# Mutating a minibinder against galactose-binding lectin l-1-like from Osmeridae

Target sequence (possibly one domain of the protein): MQHVEVRNFSFNAGQVMNVTGVPNQNGDRFSINVGHSVDDIALQIDVRFNFDNSSKQVFFNSCRSGNWHKDHQIAKTFPFDYDKKFKVSITFTKEQFSVTLPDESKYQFPNRHGYGKYNFIFLANKVTTHGIEIIYTNQDGLKTIHFRSPNIFWLLIGF

Starting minibinder: PITLEFADGSTAEVTLEKVDGKLVPTSKMNSVDGKKTVDAEVEDDGDVLRITFFLNGELLFEVLRFKNN

This is the structural model for those sequences.
Amino acid sequence: MQHVEVRNFSFNAGQVMNVTGVPNQNGDRFSINVGHSVDDIALQIDVRFNFDNSSKQVFFNSCRSGNWHKDHQIAKTFPFDYDKKFKVSITFTKEQFSVTLPDESKYQFPNRHGYGKYNFIFLANKVTTHGIEIIYTNQDGLKTIHFRSPNIFWLLIGF
Amino acid sequence: PITLEFADGSTAEVTLEKVDGKLVPTSKMNSVDGKKTVDAEVEDDGDVLRITFFLNGELLFEVLRFKNN
Repeated sequence: MQHVEVRNFSFNAGQVMNVTGVPNQNGDRFSINVGHSVDDIALQIDVRFNFDNSSKQVFFNSCRSGNWHKDHQIAKTFPFDYDKKFKVSITFTKEQFSVTLPDESKYQFPNRHGYGKYNFIFLANKVTTHGIEIIYTNQDGLKTIHFRSPNIFWLLIGF
Repeated sequence: PITLEFADGSTAEVTLEKVDGKLVPTSKMNSVDGKKTVDAEVEDDGDVLRITFFLNGELLFEVLRFKNN
């Protein structure tokens, strides 16, 4: 599965980030990740259709220097389905992340890394990324990155 | 293509085209006040495609796509 990273895309405490995408048909899992690198993830939202002995569960965790924290959190619902566009909303303070899933359910998750700014966002595994949007940016801020027709675009350029 | 929207409503569209075996980016910019220019550079090492975006000559962000084997 293709792995897409967006680096140097500033996400500051108090801003809201909307991530949109479509879970790929028959995929086992995908994740939405916010942090500083692939090994320093302050928030992973791990959507498991059938992965690692989990069936239709959403996990929240963090990773520091390649080491996953022992205490994860599991959502109470699974508002994702194959080929159905989702929107996940994320905001944070230095103390915690707030995550809104597509069914409007809300979860709090500790900001264990404790930063007020994260600049590395990536979606991994069996998902097609449609867009990343920051609400309430400054005057010169980048608001939205949208991958128009992402399946066709990536195929045409050889990936 | 990759489409960007800025807080002021300005937009940019970046597409890639193969020219002589190399990927060449083309950007179209709709700048609300005429003061924004978006450029892109592409680096392709066969395993990773890196697209680097610049706003008025300064680094804005990068997108990396990793090749599936």

All structures and binding effects here were computed, and would need experiments to confirm them.

## Mutant 1

The binder mutations were valine 48 to isoleucine, glutamate 62 to aspartate and arginine 65 to glutamate. Val48 had no lasting contact, Glu62 shared a backbone hydrogen bond with target Arg7, and Arg65 lay against target Trp154.

Binding was predicted to be neither stronger nor weaker. Only an improvement replaced the reference, so the starting design kept that role. Ile48 still made no lasting contact, Asp62 kept the backbone bond and added a hydrogen bond to target Asn8, and Glu65 moved onto target Ile152 and Phe153. Gains and losses may have cancelled.

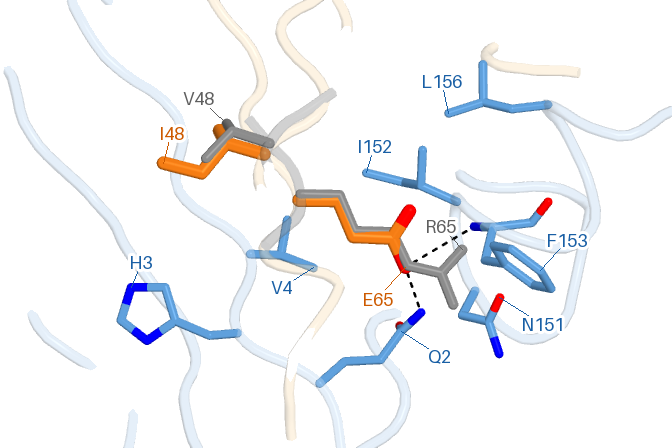
Arginine 65 to glutamate and valine 48 to isoleucine near target His3, Ile152 and Phe153, with old side chains gray, new ones orange and target residues blue. Only one of the repeated predictions is pictured each time, with dashes for its possible hydrogen bonds; the text follows the consensus of the predictions, so the two can differ.

## Mutant 2

This mutant changed leucine 4 to aspartate, arginine 50 to methionine and leucine 59 to phenylalanine. On the target, Leu4 rested on Leu142 and Ile145, Arg50 sat near the like-charged Arg7, and Leu59 grazed Asn8.

The mutant was predicted to associate far less readily than the reference, and no reliable complex emerged. Asp4 was the likeliest culprit, since a carboxylate pressed against hydrophobic side chains loses water without gaining a partner.

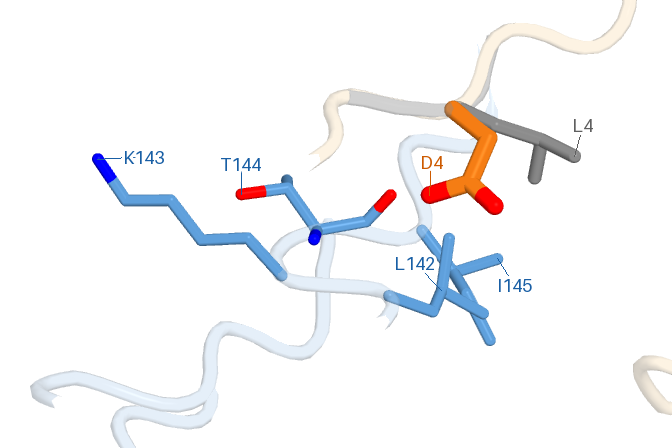
Leucine 4 to aspartate, overlaid on the reference pose beside target Leu142 and Ile145.

## Mutant 3

Next came phenylalanine 61 to arginine and glutamate 62 to arginine. Phe61 nestled against target Phe9, Leu142 and Ile145, while Glu62 bonded to the backbone of target Arg7.

Computed affinity decreased, and the binder's placement became uncertain. Arg61 would have brought charge into a hydrophobic patch, and Arg62 could have repelled target Arg7. Either might have been enough.

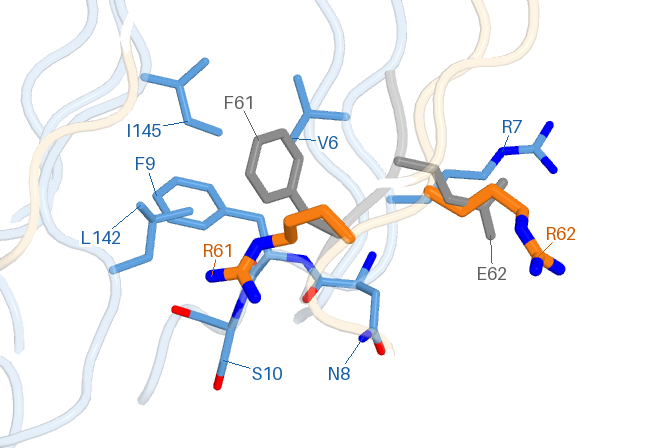
Phenylalanine 61 to arginine and glutamate 62 to arginine, overlaid on the reference pose near target Arg7, Phe9, Leu142 and Ile145.

## Mutant 4

Here the mutations were threonine 3 to phenylalanine and glutamate 62 to arginine. Both original residues made backbone hydrogen bonds, Thr3 with target His146 and Glu62 with target Arg7.

The predicted call was greatly reduced binding, with no trustworthy pose. Repulsion between Arg62 and target Arg7 was again plausible, although Phe3 could also have contributed.

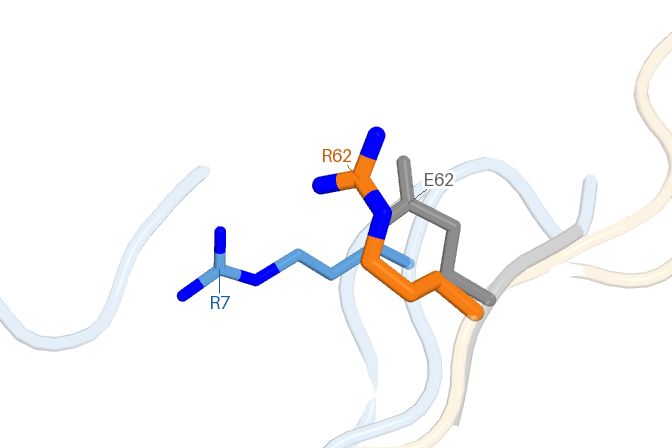
Glutamate 62 to arginine, overlaid on the reference pose beside target Arg7.

## Mutant 5

This one combined leucine 55 to isoleucine, phenylalanine 61 to leucine and glutamate 62 to phenylalanine. Leu55 had no persistent contact, Phe61 covered target Phe9, Leu142 and Ile145, and Glu62 paired with target Arg7 through the backbone.

There was reason to expect much weaker binding, and the model settled on no clear arrangement. Losing the acid at binder position 62, next to a positive target residue, was a possible cause shared with mutants 3 and 4.

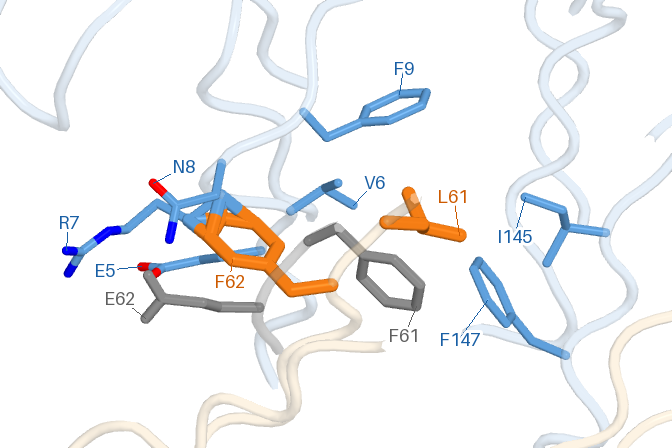
Phenylalanine 61 to leucine and glutamate 62 to phenylalanine near target Arg7, Phe9 and Ile145.

## Mutant 6

The changes were isoleucine 2 to methionine, valine 63 to methionine and phenylalanine 66 to leucine. Ile2 and Val63 both touched target Phe147, with Ile2 also reaching target Phe153. Phe66 lay across target His3 and Glu5 and bonded to the His3 backbone.

The modelled mutant associated much less readily and could not be placed reliably. Isoleucine and valine are beta-branched and favor strands, so two flexible methionines may have loosened both the strands and their fit around target Phe147.

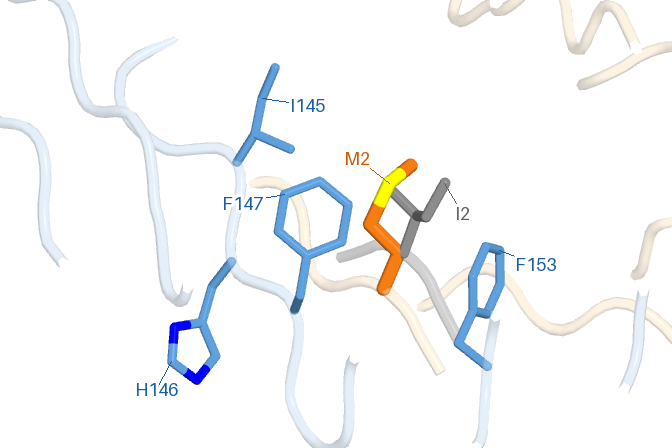
Isoleucine 2 to methionine near target Phe147 and Phe153.

## Mutant 7

This mutant carried phenylalanine 6 to aspartate, leucine 64 to arginine and arginine 65 to phenylalanine. On the target, Phe6 contacted Leu142, Leu64 leaned on Arg7 and bonded to the Glu5 backbone, and Arg65 touched Trp154.

Predicted affinity fell, with no dependable pose to inspect. Asp6 probably suited target Leu142 poorly, and Arg64 would have put like charge beside target Arg7.

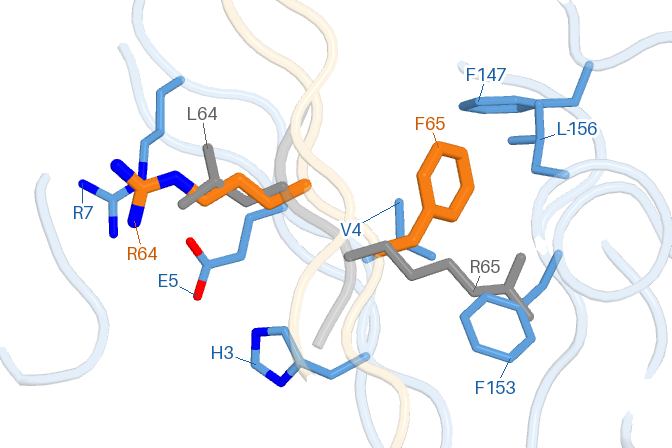
Arginine 65 to phenylalanine and leucine 64 to arginine near target Glu5, Arg7 and Phe153.

## Mutant 8

Next were phenylalanine 6 to leucine, leucine 60 to glutamate and phenylalanine 66 to tyrosine. Phe6 and Leu60 both pressed on target Leu142, while Phe66 covered target His3 and Glu5.

The prediction came back as reduced binding. Leu6 only brushed target Gly141 and Lys143, and Glu60 made a hydrogen bond to target Asn8 through its backbone. Tyr66 kept the old contacts and added a hydrogen bond to target Glu5. Removing two hydrophobic partners from target Leu142 probably outweighed the new bonds.

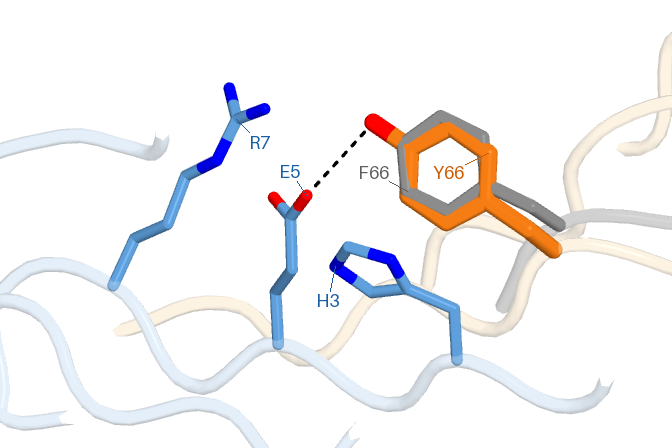
Phenylalanine 66 to tyrosine beside target His3, Glu5 and Arg7.

## Mutant 9

This mutant paired phenylalanine 61 to leucine with phenylalanine 66 to tyrosine. Phe61 sat against target Phe9, Leu142 and Ile145, and Phe66 against target His3 and Glu5.

There was reason to expect stronger binding, and this became the reference, with both mutations carried forward. Leu61 touched only target Ile145, while Tyr66 retained its ring contacts and again hydrogen-bonded to target Glu5. The added hydroxyl offered a plausible explanation, but neither mutation was tested alone.

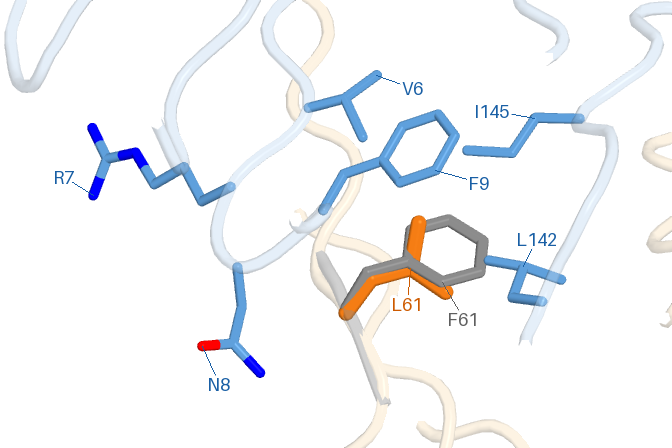
Phenylalanine 61 to leucine near target Phe9, Leu142 and Ile145.

## Mutant 10

The mutations were glutamate 5 to lysine and leucine 61 to phenylalanine. Binder Glu5 made backbone hydrogen bonds with target Lys143 and Thr144, and Leu61 touched target Ile145.

The mutant was computed to associate less readily than the reference. Lys5 kept the backbone bonds and leaned on target Thr144, and Phe61 regained target Leu142, although binder Leu4 lost it. A positive charge near target Lys143 may have been unfavorable.

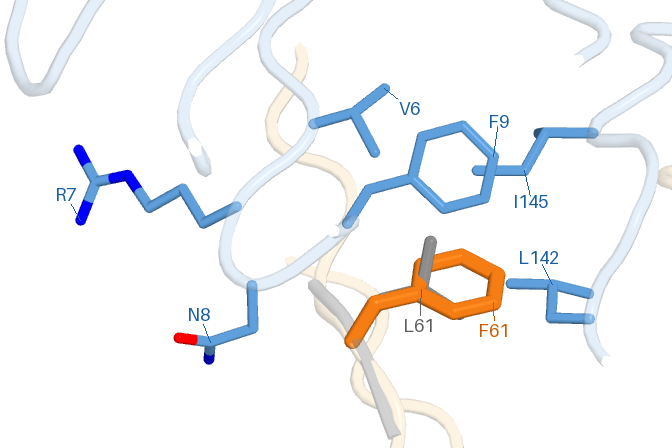
Leucine 61 to phenylalanine near target Leu142 and Ile145.

## Mutant 11

Here the changes were glutamate 5 to serine and phenylalanine 6 to serine. Binder Glu5 paired with the backbone of target Lys143 and Thr144, and Phe6 rested on target Leu142.

Modelled affinity dropped sharply, and the binder shifted position. Ser5 lost the backbone bonds, Ser6 held no lasting contact, and binder Ala7 lost its bond to target Gly141. Two small polar residues apparently could not hold this end of the strand against the target.

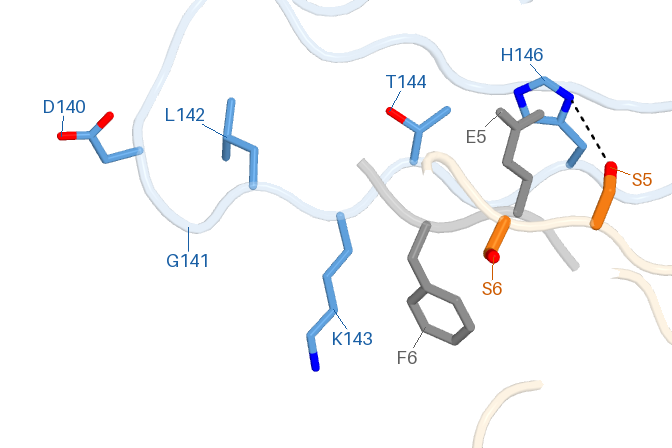
Glutamate 5 to serine and phenylalanine 6 to serine near target Gly141, Leu142, Lys143 and Thr144.

## Mutant 12

This one combined glutamate 5 to asparagine, leucine 61 to phenylalanine and leucine 64 to glutamate. Binder Glu5 bonded to target Lys143 and Thr144, Leu61 touched target Ile145, and Leu64 lay on target Arg7 while pairing with target Glu5.

The predicted call was much poorer binding, without a credible pose. Asparagine is a weak strand former, and Glu64 may have repelled target Glu5 despite having target Arg7 nearby.

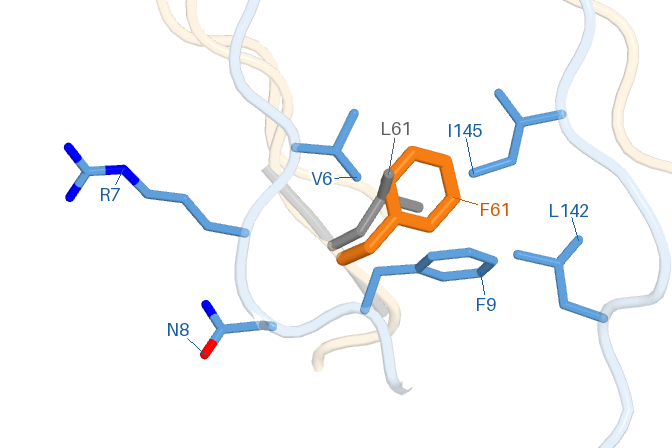
Leucine 61 to phenylalanine with target Arg7, Phe9, Leu142 and Ile145.

## Mutant 13

Next came aspartate 44 to glutamate, leucine 64 to isoleucine and lysine 67 to glutamate. Asp44 and Lys67 both touched target Phe159, and Leu64 contacted target Glu5 and Arg7.

Binding was expected to be weaker. Ile64 preserved the leucine's contacts, but Glu44 and Glu67 both left target Phe159, and binder Leu16 lost target Phe153 and Ile157. The grip on the target's C-terminal helix and tail seemed to have loosened.

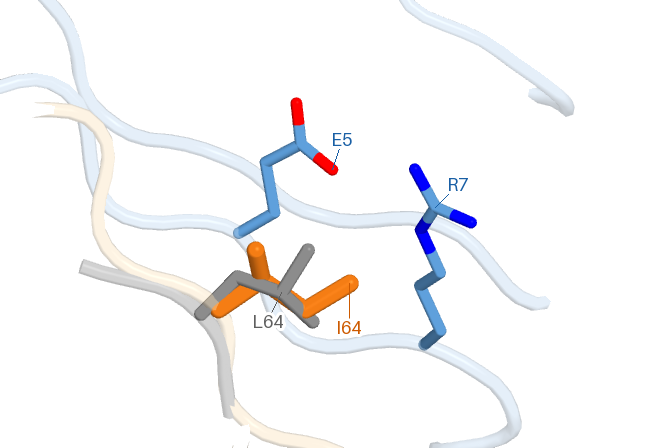
Leucine 64 to isoleucine beside target Glu5 and Arg7.

## Mutant 14

The mutations were glutamate 5 to phenylalanine, leucine 61 to phenylalanine and lysine 67 to leucine. Binder Glu5 paired with target Lys143 and Thr144, Leu61 met target Ile145, and Lys67 met target Phe159.

The mutant was predicted to associate far less readily. Phe5 kept the backbone bonds and Phe61 added target Leu142, but Leu67 had no lasting partner. Binder Leu16 and Leu49 also lost target Ile157 and Phe159, respectively. Both the missing acid at position 5 and the looser C-terminal packing may have mattered.

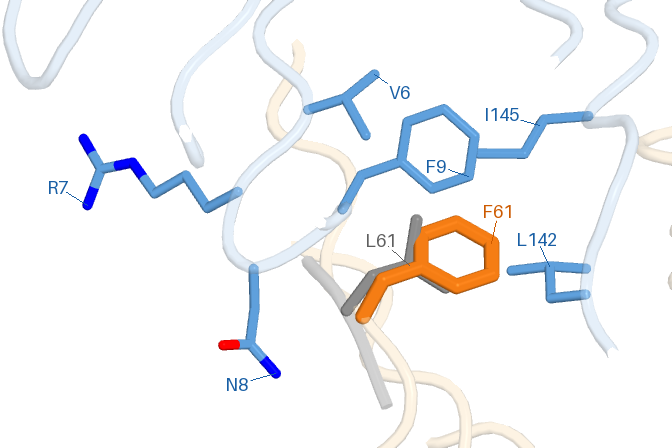
Leucine 61 to phenylalanine among target Val6, Phe9, Leu142 and Ile145.

## Mutant 15

This mutant carried threonine 3 to glutamate, leucine 61 to phenylalanine and lysine 67 to leucine. Thr3 bonded to the backbone of target His146, Leu61 touched target Ile145, and Lys67 touched target Phe159.

Computed affinity declined. Glu3 kept the backbone bond and formed a salt bridge with target Arg148, and Phe61 reached target Leu142. However, Leu67 lost its contact, while binder Leu16 and Arg65 lost target Phe153 and Trp154, respectively. Replacing Lys67 had again coincided with a looser hold on the helix, which may have outweighed the salt bridge.

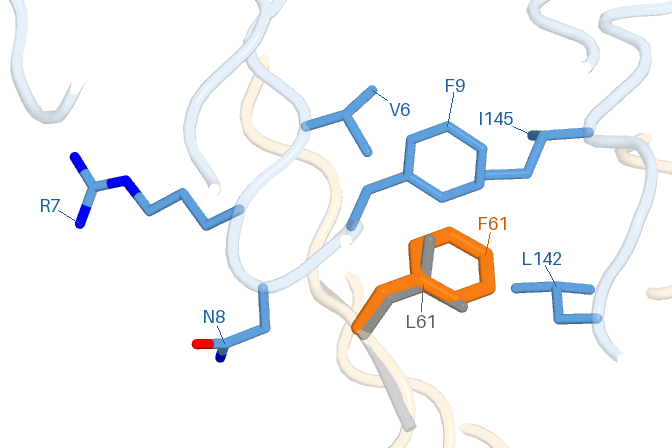
Leucine 61 to phenylalanine beside target Phe9, Leu142 and Ile145.

## Mutant 16

The changes were glutamate 5 to methionine, aspartate 8 to leucine and leucine 23 to phenylalanine. Binder Glu5 paired with target Lys143 and Thr144, Asp8 sat near the like-charged target Asp140, and Leu23 touched target Ile157.

The prediction was a large loss of binding, with the pose unresolved. Any relief of repulsion at position 8 was not enough. Losing binder Glu5 or crowding the helix with Phe23 could have been responsible.

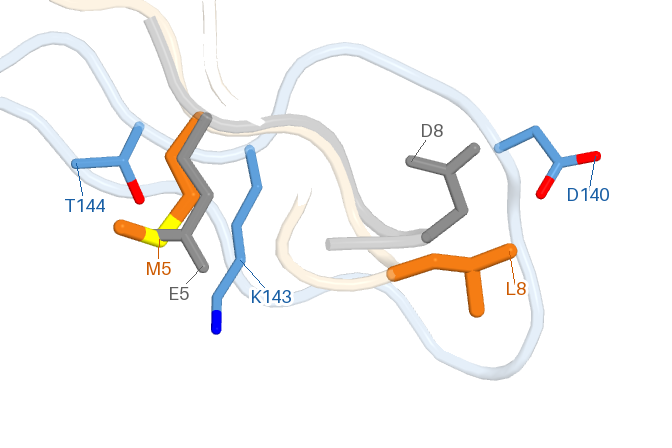
Glutamate 5 to methionine and aspartate 8 to leucine, overlaid on the reference pose near target Asp140, Lys143 and Thr144.

## Mutant 17

This one combined threonine 3 to glutamate, valine 48 to tryptophan and leucine 61 to phenylalanine. Thr3 paired with target His146, Val48 skimmed target Phe159, and Leu61 touched target Ile145.

There was reason to expect much stronger binding, and all three mutations entered the new reference. Glu3 lay against target His146 and Arg148, forming a salt bridge with the latter. Phe61 and binder Leu60 both gained target Leu142, while Trp48 still only skimmed target Phe159.

Mutant 15 had also carried Glu3 and Phe61, so the difference lay in keeping Lys67, adding Trp48, or both. The tryptophan's slight contact did not explain a gain by itself.

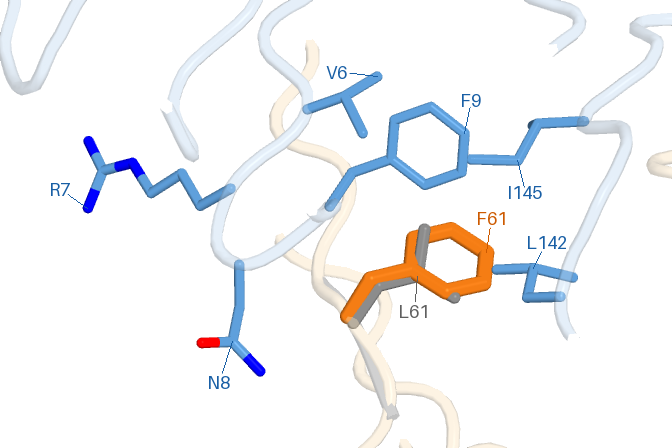
Leucine 61 to phenylalanine near target Asn8, Phe9, Leu142 and Ile145.

## Mutant 18

The mutations were isoleucine 2 to valine, glutamate 3 to methionine and phenylalanine 6 to leucine. On the target, Ile2 touched Phe147 and Phe153, Glu3 engaged His146 and Arg148, and Phe6 touched Leu142.

The mutant was modelled as associating far less readily than the reference. Val2 no longer reached target Phe153 and Met3 lost the salt bridge, although Leu6 kept target Leu142. Binder contacts with target Trp154 and Phe159 also fell away. The shorter side chain and missing charge probably both hurt.

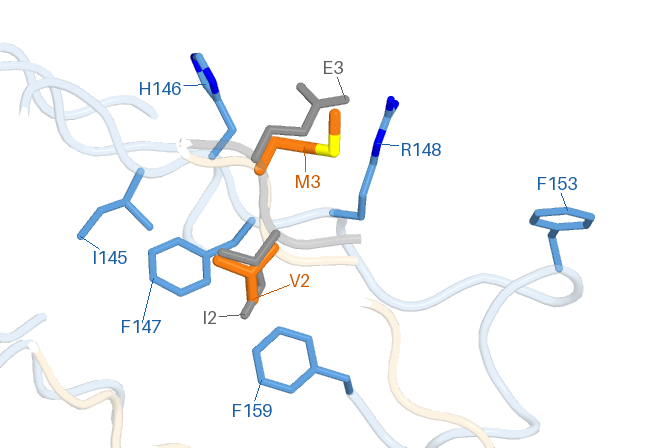
Glutamate 3 to methionine and isoleucine 2 to valine near target His146, Phe147, Arg148 and Phe153.

## What the predictions favored

Mutant 17 was the best design overall, predicted to bind far better than the start and with a confidently modelled interface. Its net mutations were threonine 3 to glutamate, valine 48 to tryptophan and phenylalanine 66 to tyrosine.

Final sequence: PIELEFADGSTAEVTLEKVDGKLVPTSKMNSVDGKKTVDAEVEDDGDWLRITFFLNGELLFEVLRYKNN

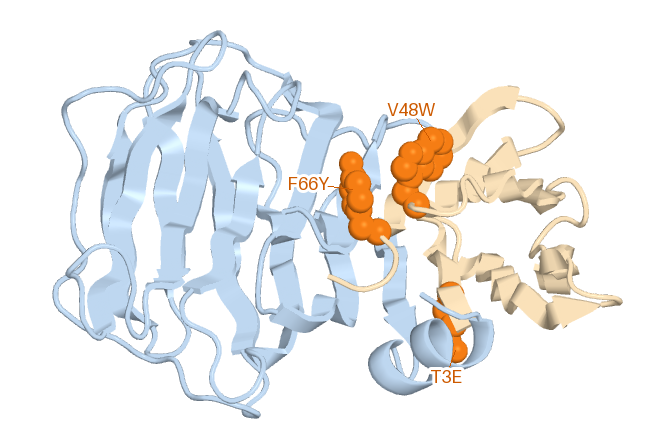
The final complex, with the target pale blue, the binder pale orange and side chains that differ from the start as orange spheres.

The predictions favored two binder strands pairing with the target's backbone: residues 1 to 7 along target Gly141 to Arg148, and residues 62 to 64 along target Glu5 to Arg7. Between them, binder Leu4, Phe6, Leu60 and Phe61 covered target Leu142 and Ile145, while Ile2 and Val63 met target Phe147. These positions suited hydrophobic side chains, with either leucine or phenylalanine workable at 61.

Acids were favored at binder position 3, opposite target Arg148, and at positions 5 and 62, near target Lys143 and Arg7. Every mutant that removed one of these acids fared worse, although always alongside other changes. Tyrosine at 66 belonged to both improved designs, but it was not among the final model's steady contacts.

The target's C-terminal helix and Phe159 were held by binder Leu16, Leu23, Asp44, Leu49, Arg65 and Lys67, and the predictions favored keeping that lysine. They argued against putting charge into the hydrophobic patch, placing arginine beside target Arg7, or shrinking binder residues 2 and 6.